The starting design is a nanobody directed at a Bro-N domain-containing protein from the Bacillus cereus group, and it sits on the target mainly through CDR2 and CDR3.

Target: MEKLQVFNHSEFGLLRVIQLDGQEMFDLENAAWSLGYTKVAKGRMYLRKDRINKVIQKADISVVVRDGQPYITEDGLYEFIFEAGTDKSK

Starting nanobody: QVQLQESGGGLVQAGGSLRLSCTASGRTFSIPAMGWFRQAPGKEREFVATVMRVLGITDYADSVKGRFTISRDNAKNTVYLQMNSLKPEDTAVYYCAAPGLPRGGEYVDFDYWGQGTQVTVSS

Structure prediction before any mutation:
């Protein structure tokens, strides 16, 4: 049974975390918004799902969906942090 | 709530430079980004630049790439827009803006806005 927690991460701000089979899993979309996997268009900020999916494929990141929200491991989170500094045009 | 206050606007000759500042106050831990929009008379408001809270990742409108630089001082809850090689078409009211928290949708609106600062670039 997953336990949802929200805590104030020093770098990410508010971050949703669940426990799944004894492992901490991090809210992928929450992290992606914070890391700037986004684009501004028509006066709105959009999540760049195309870029997010490319990172998942490149690094073979495991994604688990619970209650409609995708979660990743801590290792997956670090991969998104690493890729955040790369060319966003692609 | 979050309040945004701009400063640094003014009159400058074409080719000149200005630096805008925007200081956030209130519940600033709840905003993931800060940025700038601008609106010239009779035109729609347009995106200029954003900087993300985490890692300082930036994004720019094509019309300002290479000329404008956005930066953030997290300790001061302040963002800066360094505007170089200014052109008359950069004349506008510049607004500091910040998005609200995402609610799981595909986008988020910019919910927080400053009152704006006038930048006028003469030829």
């Amino acid at each position: 049974m997953e336990k949802l927690q929200v805590f104030n991460h020093s770098e990410f701000g508010l971050l949703r975390v669940i426990q799944l089979d004894g492992q901490e899993m991090f809210d992928l979309e929450n992290a992606a918004w914070s890391l700037g996997y986004t684009k501004v268009a028509k006066g709105r900020m959009y999540l760049r799902k195309d870029r997010i999916n490319k990172v998942i494929q490149k690094a073979d990141i495991s994604v688990v969906v619970r209650d409609g929200q995708p979660y990743i491991t801590e290792d997956g989170l670090y991969e998104f942090i690493f890729e955040a500094g790369t060319d966003k045009s692609k | 709530q979050v309040q945004l206050q701009e400063s640094g606007g003014g009159l400058v000759q074409a080719g000149g430079s200005l630096r805008l500042s925007c200081t956030a106050s209130g519940r600033t831990f709840s905003i993931p980004a800060m940025g700038w929009f601008r609106q010239a008379p009779g035109k729609e408001r347009e995106f200029v630049a954003t900087v993300m809270r985490v890692l300082g990742i930036t994004d720019y409108a094509d019309s300002v790439k290479g000329r404008f630089t956005i930066s953030r001082d997290n300790a001061k809850n302040t963002v800066y827009l360094q505007m170089n090689s200014l052109k008359p078409e950069d004349t506008a009211v510049y607004y500091c803006a910040a998005p609200g928290l995402p609610r799981g949708g595909e986008y988020v609106d910019f919910d927080y806005w400053g009152q704006g600062t006038q930048v006028t670039v003469s030829s």

Numbering runs sequentially along each chain, not by an antibody scheme. All structures and outcomes here are computed, and none is measured.

In CDR3, Glu106 and Val108 pair backbone to backbone with the target's strand at Leu47 and Met45, while Asp109 forms a salt bridge with its Arg44. CDR2 lies against target residues 34 to 36, and the framework's Phe37 and Phe47 meet target Gly43 and Val40.

The first round combines Thr50→Met, Ile57→Phe and Phe110→Thr. Binder Thr50 and Ile57 only graze the target, whereas Phe110 rests on its Val40, Arg44 and Met45. Computed against the start, the set is strongly negative for binding, with no reliable pose. Losing the ring at 110 may matter, but the three substitutions cannot be separated.

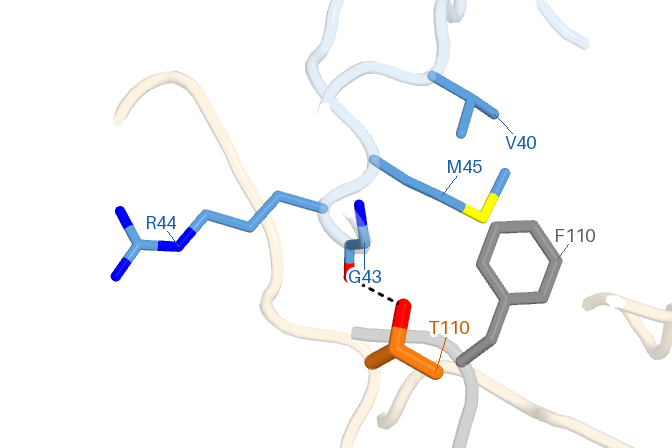
Phe110→Thr beside target Val40, Gly43, Arg44 and Met45, with the old side chain gray, the new one orange and target residues blue. Dashes in these pictures mark polar contacts in a single prediction; a bond that most other predictions lack is treated as absent in the text.

Next come Ala33→Glu, Val54→Phe and Asp109→Phe. Ala33 brushes target Met45, Val54 contacts target Phe12, Ser34 and Leu35, and Asp109 holds the salt bridge. The predicted outcome is a greatly destabilized complex with no dependable placement. Added bulk, a charge beside methionine and the missing salt bridge are all possible causes.

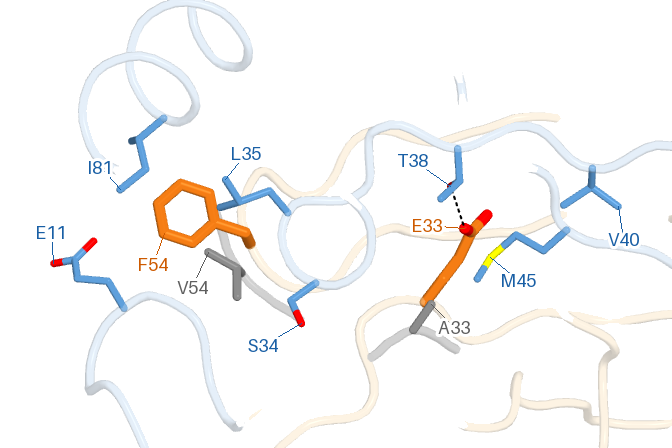
Val54→Phe and Ala33→Glu near target Ser34, Leu35 and Met45.

Asp59→His changes a CDR2 residue loosely adjoining target Thr38, Lys39 and Val40. In this model, the binder appears no better or worse at binding. The histidine reaches target Gly36, while binder Phe29 gains target Leu14 and binder Leu55 loses target Leu35, perhaps an even trade.

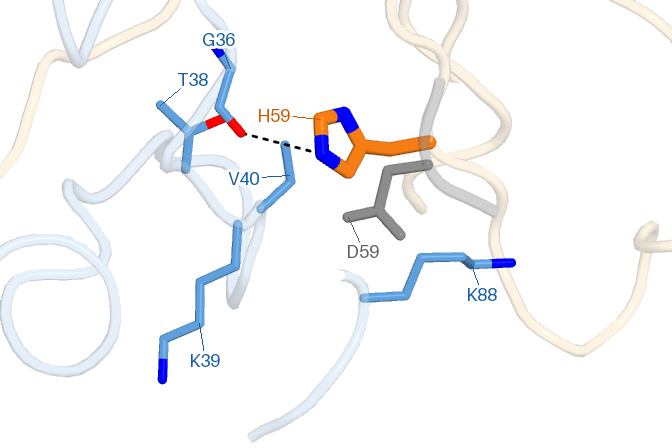
Asp59→His near target Gly36, Thr38, Lys39 and Val40.

Pro99→Asn alters a CDR3 residue that skims target Met45. The computed result is flat for binding. Asparagine is just as peripheral, which suggests that little depends on this side chain here.

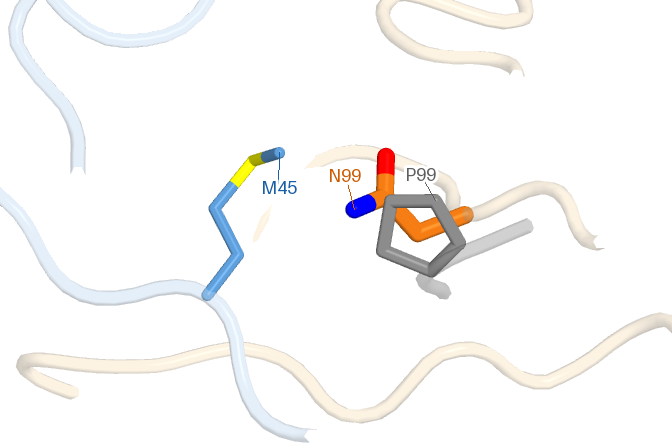
Pro99→Asn beside target Met45.

The following round brings Thr58→Val, Gly104→Thr and Val108→Tyr. Thr58 and Gly104 hardly meet target Lys88 and Glu29, but Val108 nestles against target Trp33 and Met45. The complex is predicted to be less stable, and its pose is uncertain. Tyrosine could crowd the strand pairing, or the loop could need glycine's flexibility.

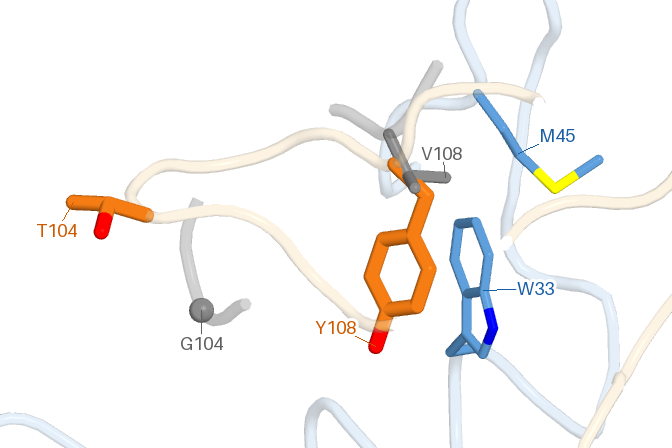
Val108→Tyr and Gly104→Thr with target Trp33 and Met45.

Phe110→Asn, on its own, replaces the ring lying over target Val40, Arg44 and Met45. The modelled binder is worse at binding and finds no convincing pose. A small polar amide is probably poor cover for this largely nonpolar patch.

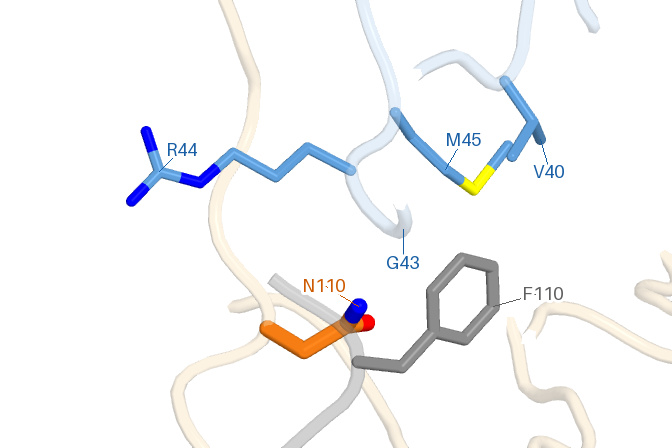
Phe110→Asn with target Val40, Gly43, Arg44 and Met45.

Tyr107→Pro exchanges a CDR3 residue leaning on target Arg44 and Tyr46. Computed against the still unchanged start, it is positive for binding and becomes the best design so far. Proline keeps both neighbours and adds a backbone hydrogen bond to Arg44. The backbones of binder Gly104 and Gly105 now bond to target Trp33 and Glu29, although binder Glu106 loses its pairing with target Leu47. Proline's restricted backbone may set the loop in a more suitable shape.

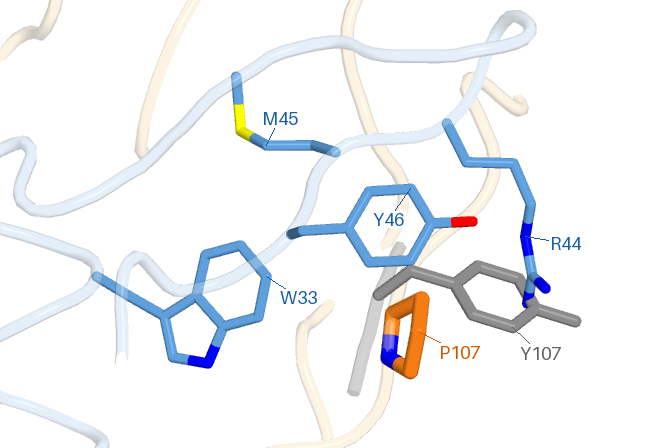
Tyr107→Pro among target Trp33, Arg44, Met45 and Tyr46.

With Pro107 carried forward, the next round makes Arg53→Tyr, Val54→Asn and Val108→Trp. Arg53 is barely within reach of target Phe12 and Gly13, Val54 touches target Glu11, Phe12 and Ser34, and Val108 sits against target Trp33. The prediction is severe destabilization, without a trustworthy pose. Tryptophan may be too large at 108, though either CDR2 substitution could be responsible.

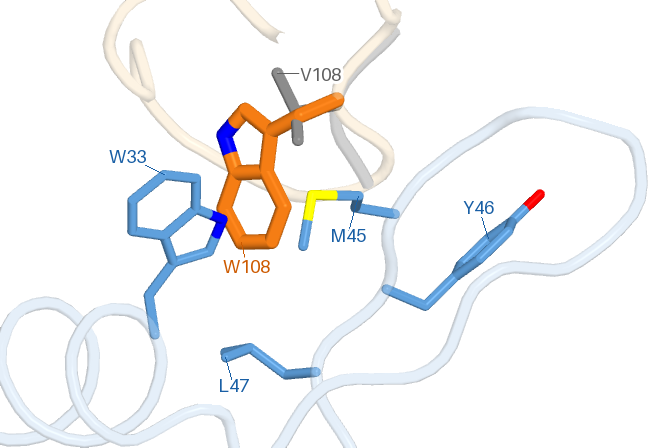
Val108→Trp near target Trp33, Met45, Tyr46 and Leu47.

Ile57→Val, Thr58→Gly and Pro107→His follow. Ile57 now lies against target Lys88, Thr58 grazes it, and Pro107 contacts target Arg44 and Tyr46. In this model, the binder is much worse at binding and cannot be placed with confidence. Giving up the proline plausibly contributes, as might loosening CDR2 with glycine.

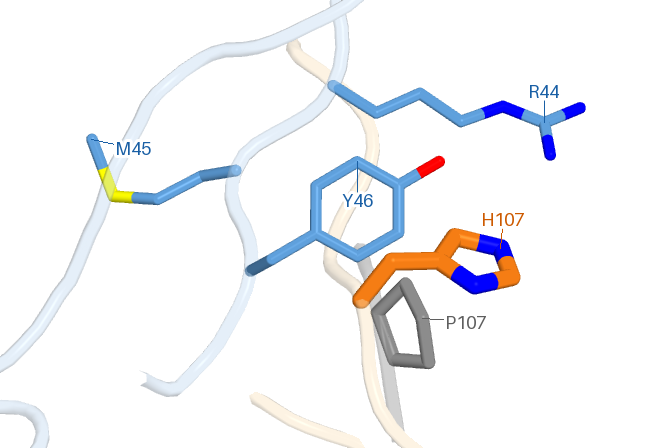
Pro107→His with target Arg44, Met45 and Tyr46.

Phe110→Ile swaps the ring, now over target Val40 and Met45, for a branched hydrocarbon. Against the Pro107 design, the computed effect on binding is negative. Isoleucine shifts to target Gly43 and Arg44, even bonding to the Gly43 backbone, but leaves Val40 and Met45. Since asparagine also fares worse, the patch seems to need phenylalanine's size and shape as well as its hydrophobicity.

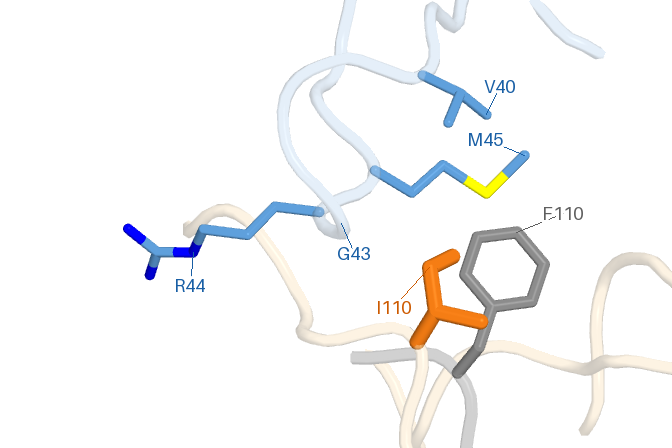
Phe110→Ile among target Val40, Gly43, Arg44 and Met45.

Asp109→Asn removes the charge that pairs with target Arg44. Predicted stability is essentially unchanged, and the aspartate stays. The amide still hydrogen-bonds to Arg44, so a neutral polar partner appears sufficient.

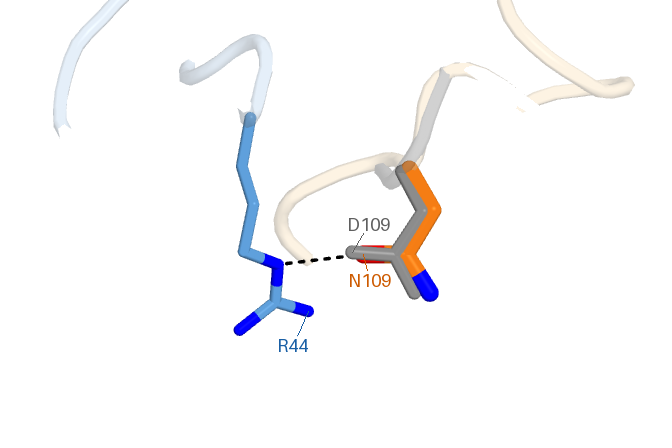
Asp109→Asn facing target Arg44.

Val54→Leu, Ile57→Trp and Val108→Phe enlarge the residues touching target Glu11, Phe12 and Ser34, target Lys88, and target Trp33, respectively. The model leaves the binder worse at binding. All three spread over more of the target, with tryptophan extending to its Gly36, Tyr37 and C-terminal residues. However, the backbone hydrogen bonds from binder Gly104, Gly105 and Pro107 disappear, so the extra bulk may unseat CDR3.

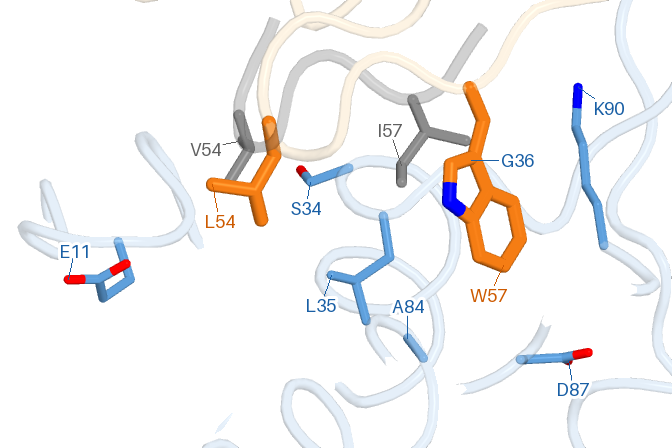
Val54→Leu and Ile57→Trp near target Glu11, Ser34, Leu35, Gly36, Ala84 and Lys90.

Asp109→Leu puts a nonpolar side chain in place of target Arg44's salt-bridge partner. The computed outcome is negative for binding. Leucine touches the arginine but cannot hydrogen-bond through its side chain, and binder Pro107 also loses its bond to Arg44. Set beside the asparagine result, this suggests that hydrogen bonding matters more here than charge.

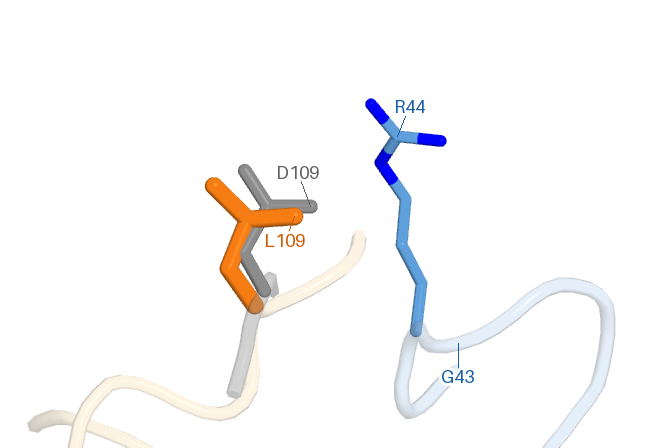
Asp109→Leu beside target Gly43 and Arg44.

Glu106→Tyr changes a CDR3 residue that now only brushes target Trp33. It is predicted to stabilize the complex and joins Pro107 in the best design so far. The tyrosine settles against target Glu29, Trp33 and Leu47, hydrogen-bonding to Asn30 and to the backbone of Glu29 and Asn30. A ring with a polar tip seems to suit this mixed site, and removing a negative charge near Glu29 may also help.

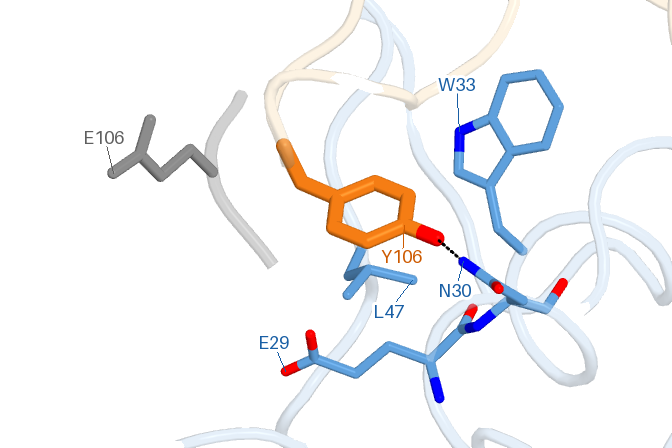
Glu106→Tyr with target Glu29, Asn30, Trp33 and Leu47.

On that background come Met52→Phe, Ile57→Met and Val108→Phe. Met52 contacts target Ser34, Gly36 and Met45, Ile57 meets target Ala84, and Val108 remains against target Trp33. In this model, the binder becomes worse at binding. Phe52 adds target Leu35 and Thr38, and Met57 moves to target Gly36 and Tyr37. Phe108 gains nothing, however, and binder Tyr106 loses its bonds to the target backbone, possibly because the nearby ring displaces it.

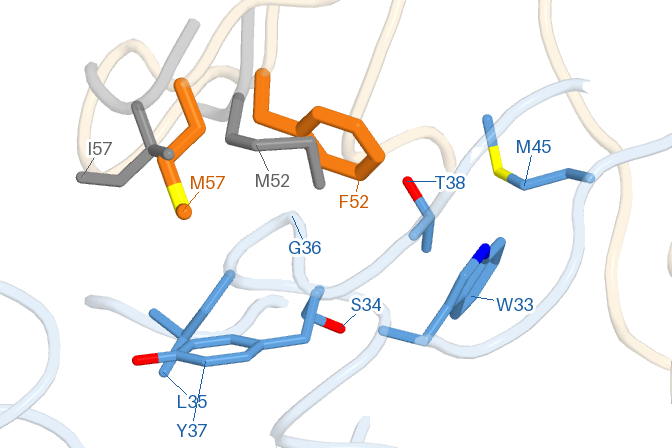
Met52→Phe and Ile57→Met along target Trp33 to Thr38 and Met45.

Starting again from the Tyr106 design, Met52→Phe and Ile57→Met are combined with Leu101→Tyr. The CDR2 residues begin with the same contacts as before, and Leu101 in CDR3 scarcely reaches target Leu14. The computed outcome is positive for binding, and all three are kept. Tyr101 lies against Leu14 and hydrogen-bonds to target Asn30, while Phe52 and Met57 cover the target from Ser34 to Thr38. The contrast with the previous round points to Phe108 being harmful, Tyr101 being helpful, or both. The CDR2 pair is never tested alone.

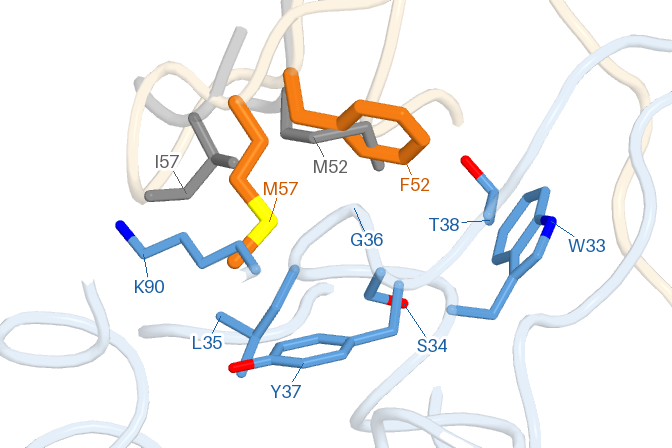
Met52→Phe and Ile57→Met along target Trp33 to Thr38 and Lys90.

This is the best design overall, carrying Met52→Phe, Ile57→Met, Leu101→Tyr, Glu106→Tyr and Tyr107→Pro. It is predicted to bind far better than the start, with a confidently modelled interface.

Final nanobody: QVQLQESGGGLVQAGGSLRLSCTASGRTFSIPAMGWFRQAPGKEREFVATVFRVLGMTDYADSVKGRFTISRDNAKNTVYLQMNSLKPEDTAVYYCAAPGYPRGGYPVDFDYWGQGTQVTVSS

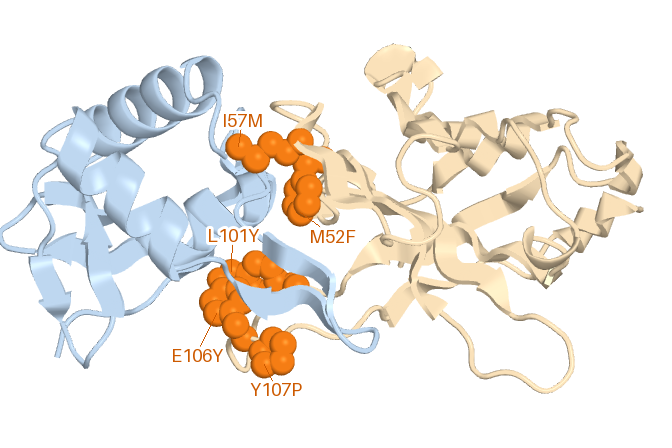
The whole final complex, with the target pale blue, the binder pale orange and the side chains that differ from the start as orange spheres.

The predictions favor a binder whose CDR3 follows the target's strand from Arg44 to Leu47 and covers its Trp33. That calls for tyrosine at binder position 106, reaching target Glu29 and Asn30, and proline at 107. Position 109 wants a hydrogen-bonding partner for target Arg44, either aspartate or asparagine, and 110 wants phenylalanine over target Val40 and Met45. Phe52, Met57 and Tyr101 are supported as a group, extending coverage across target residues 34 to 38 and Leu14.

The predictions argue against a nonpolar residue at 109 and a smaller one at 110. Valine is the safer choice at 108, since every aromatic tried there belongs to a losing design, though always alongside other substitutions. Added bulk is also worth avoiding wherever it costs CDR3 its hydrogen bonds.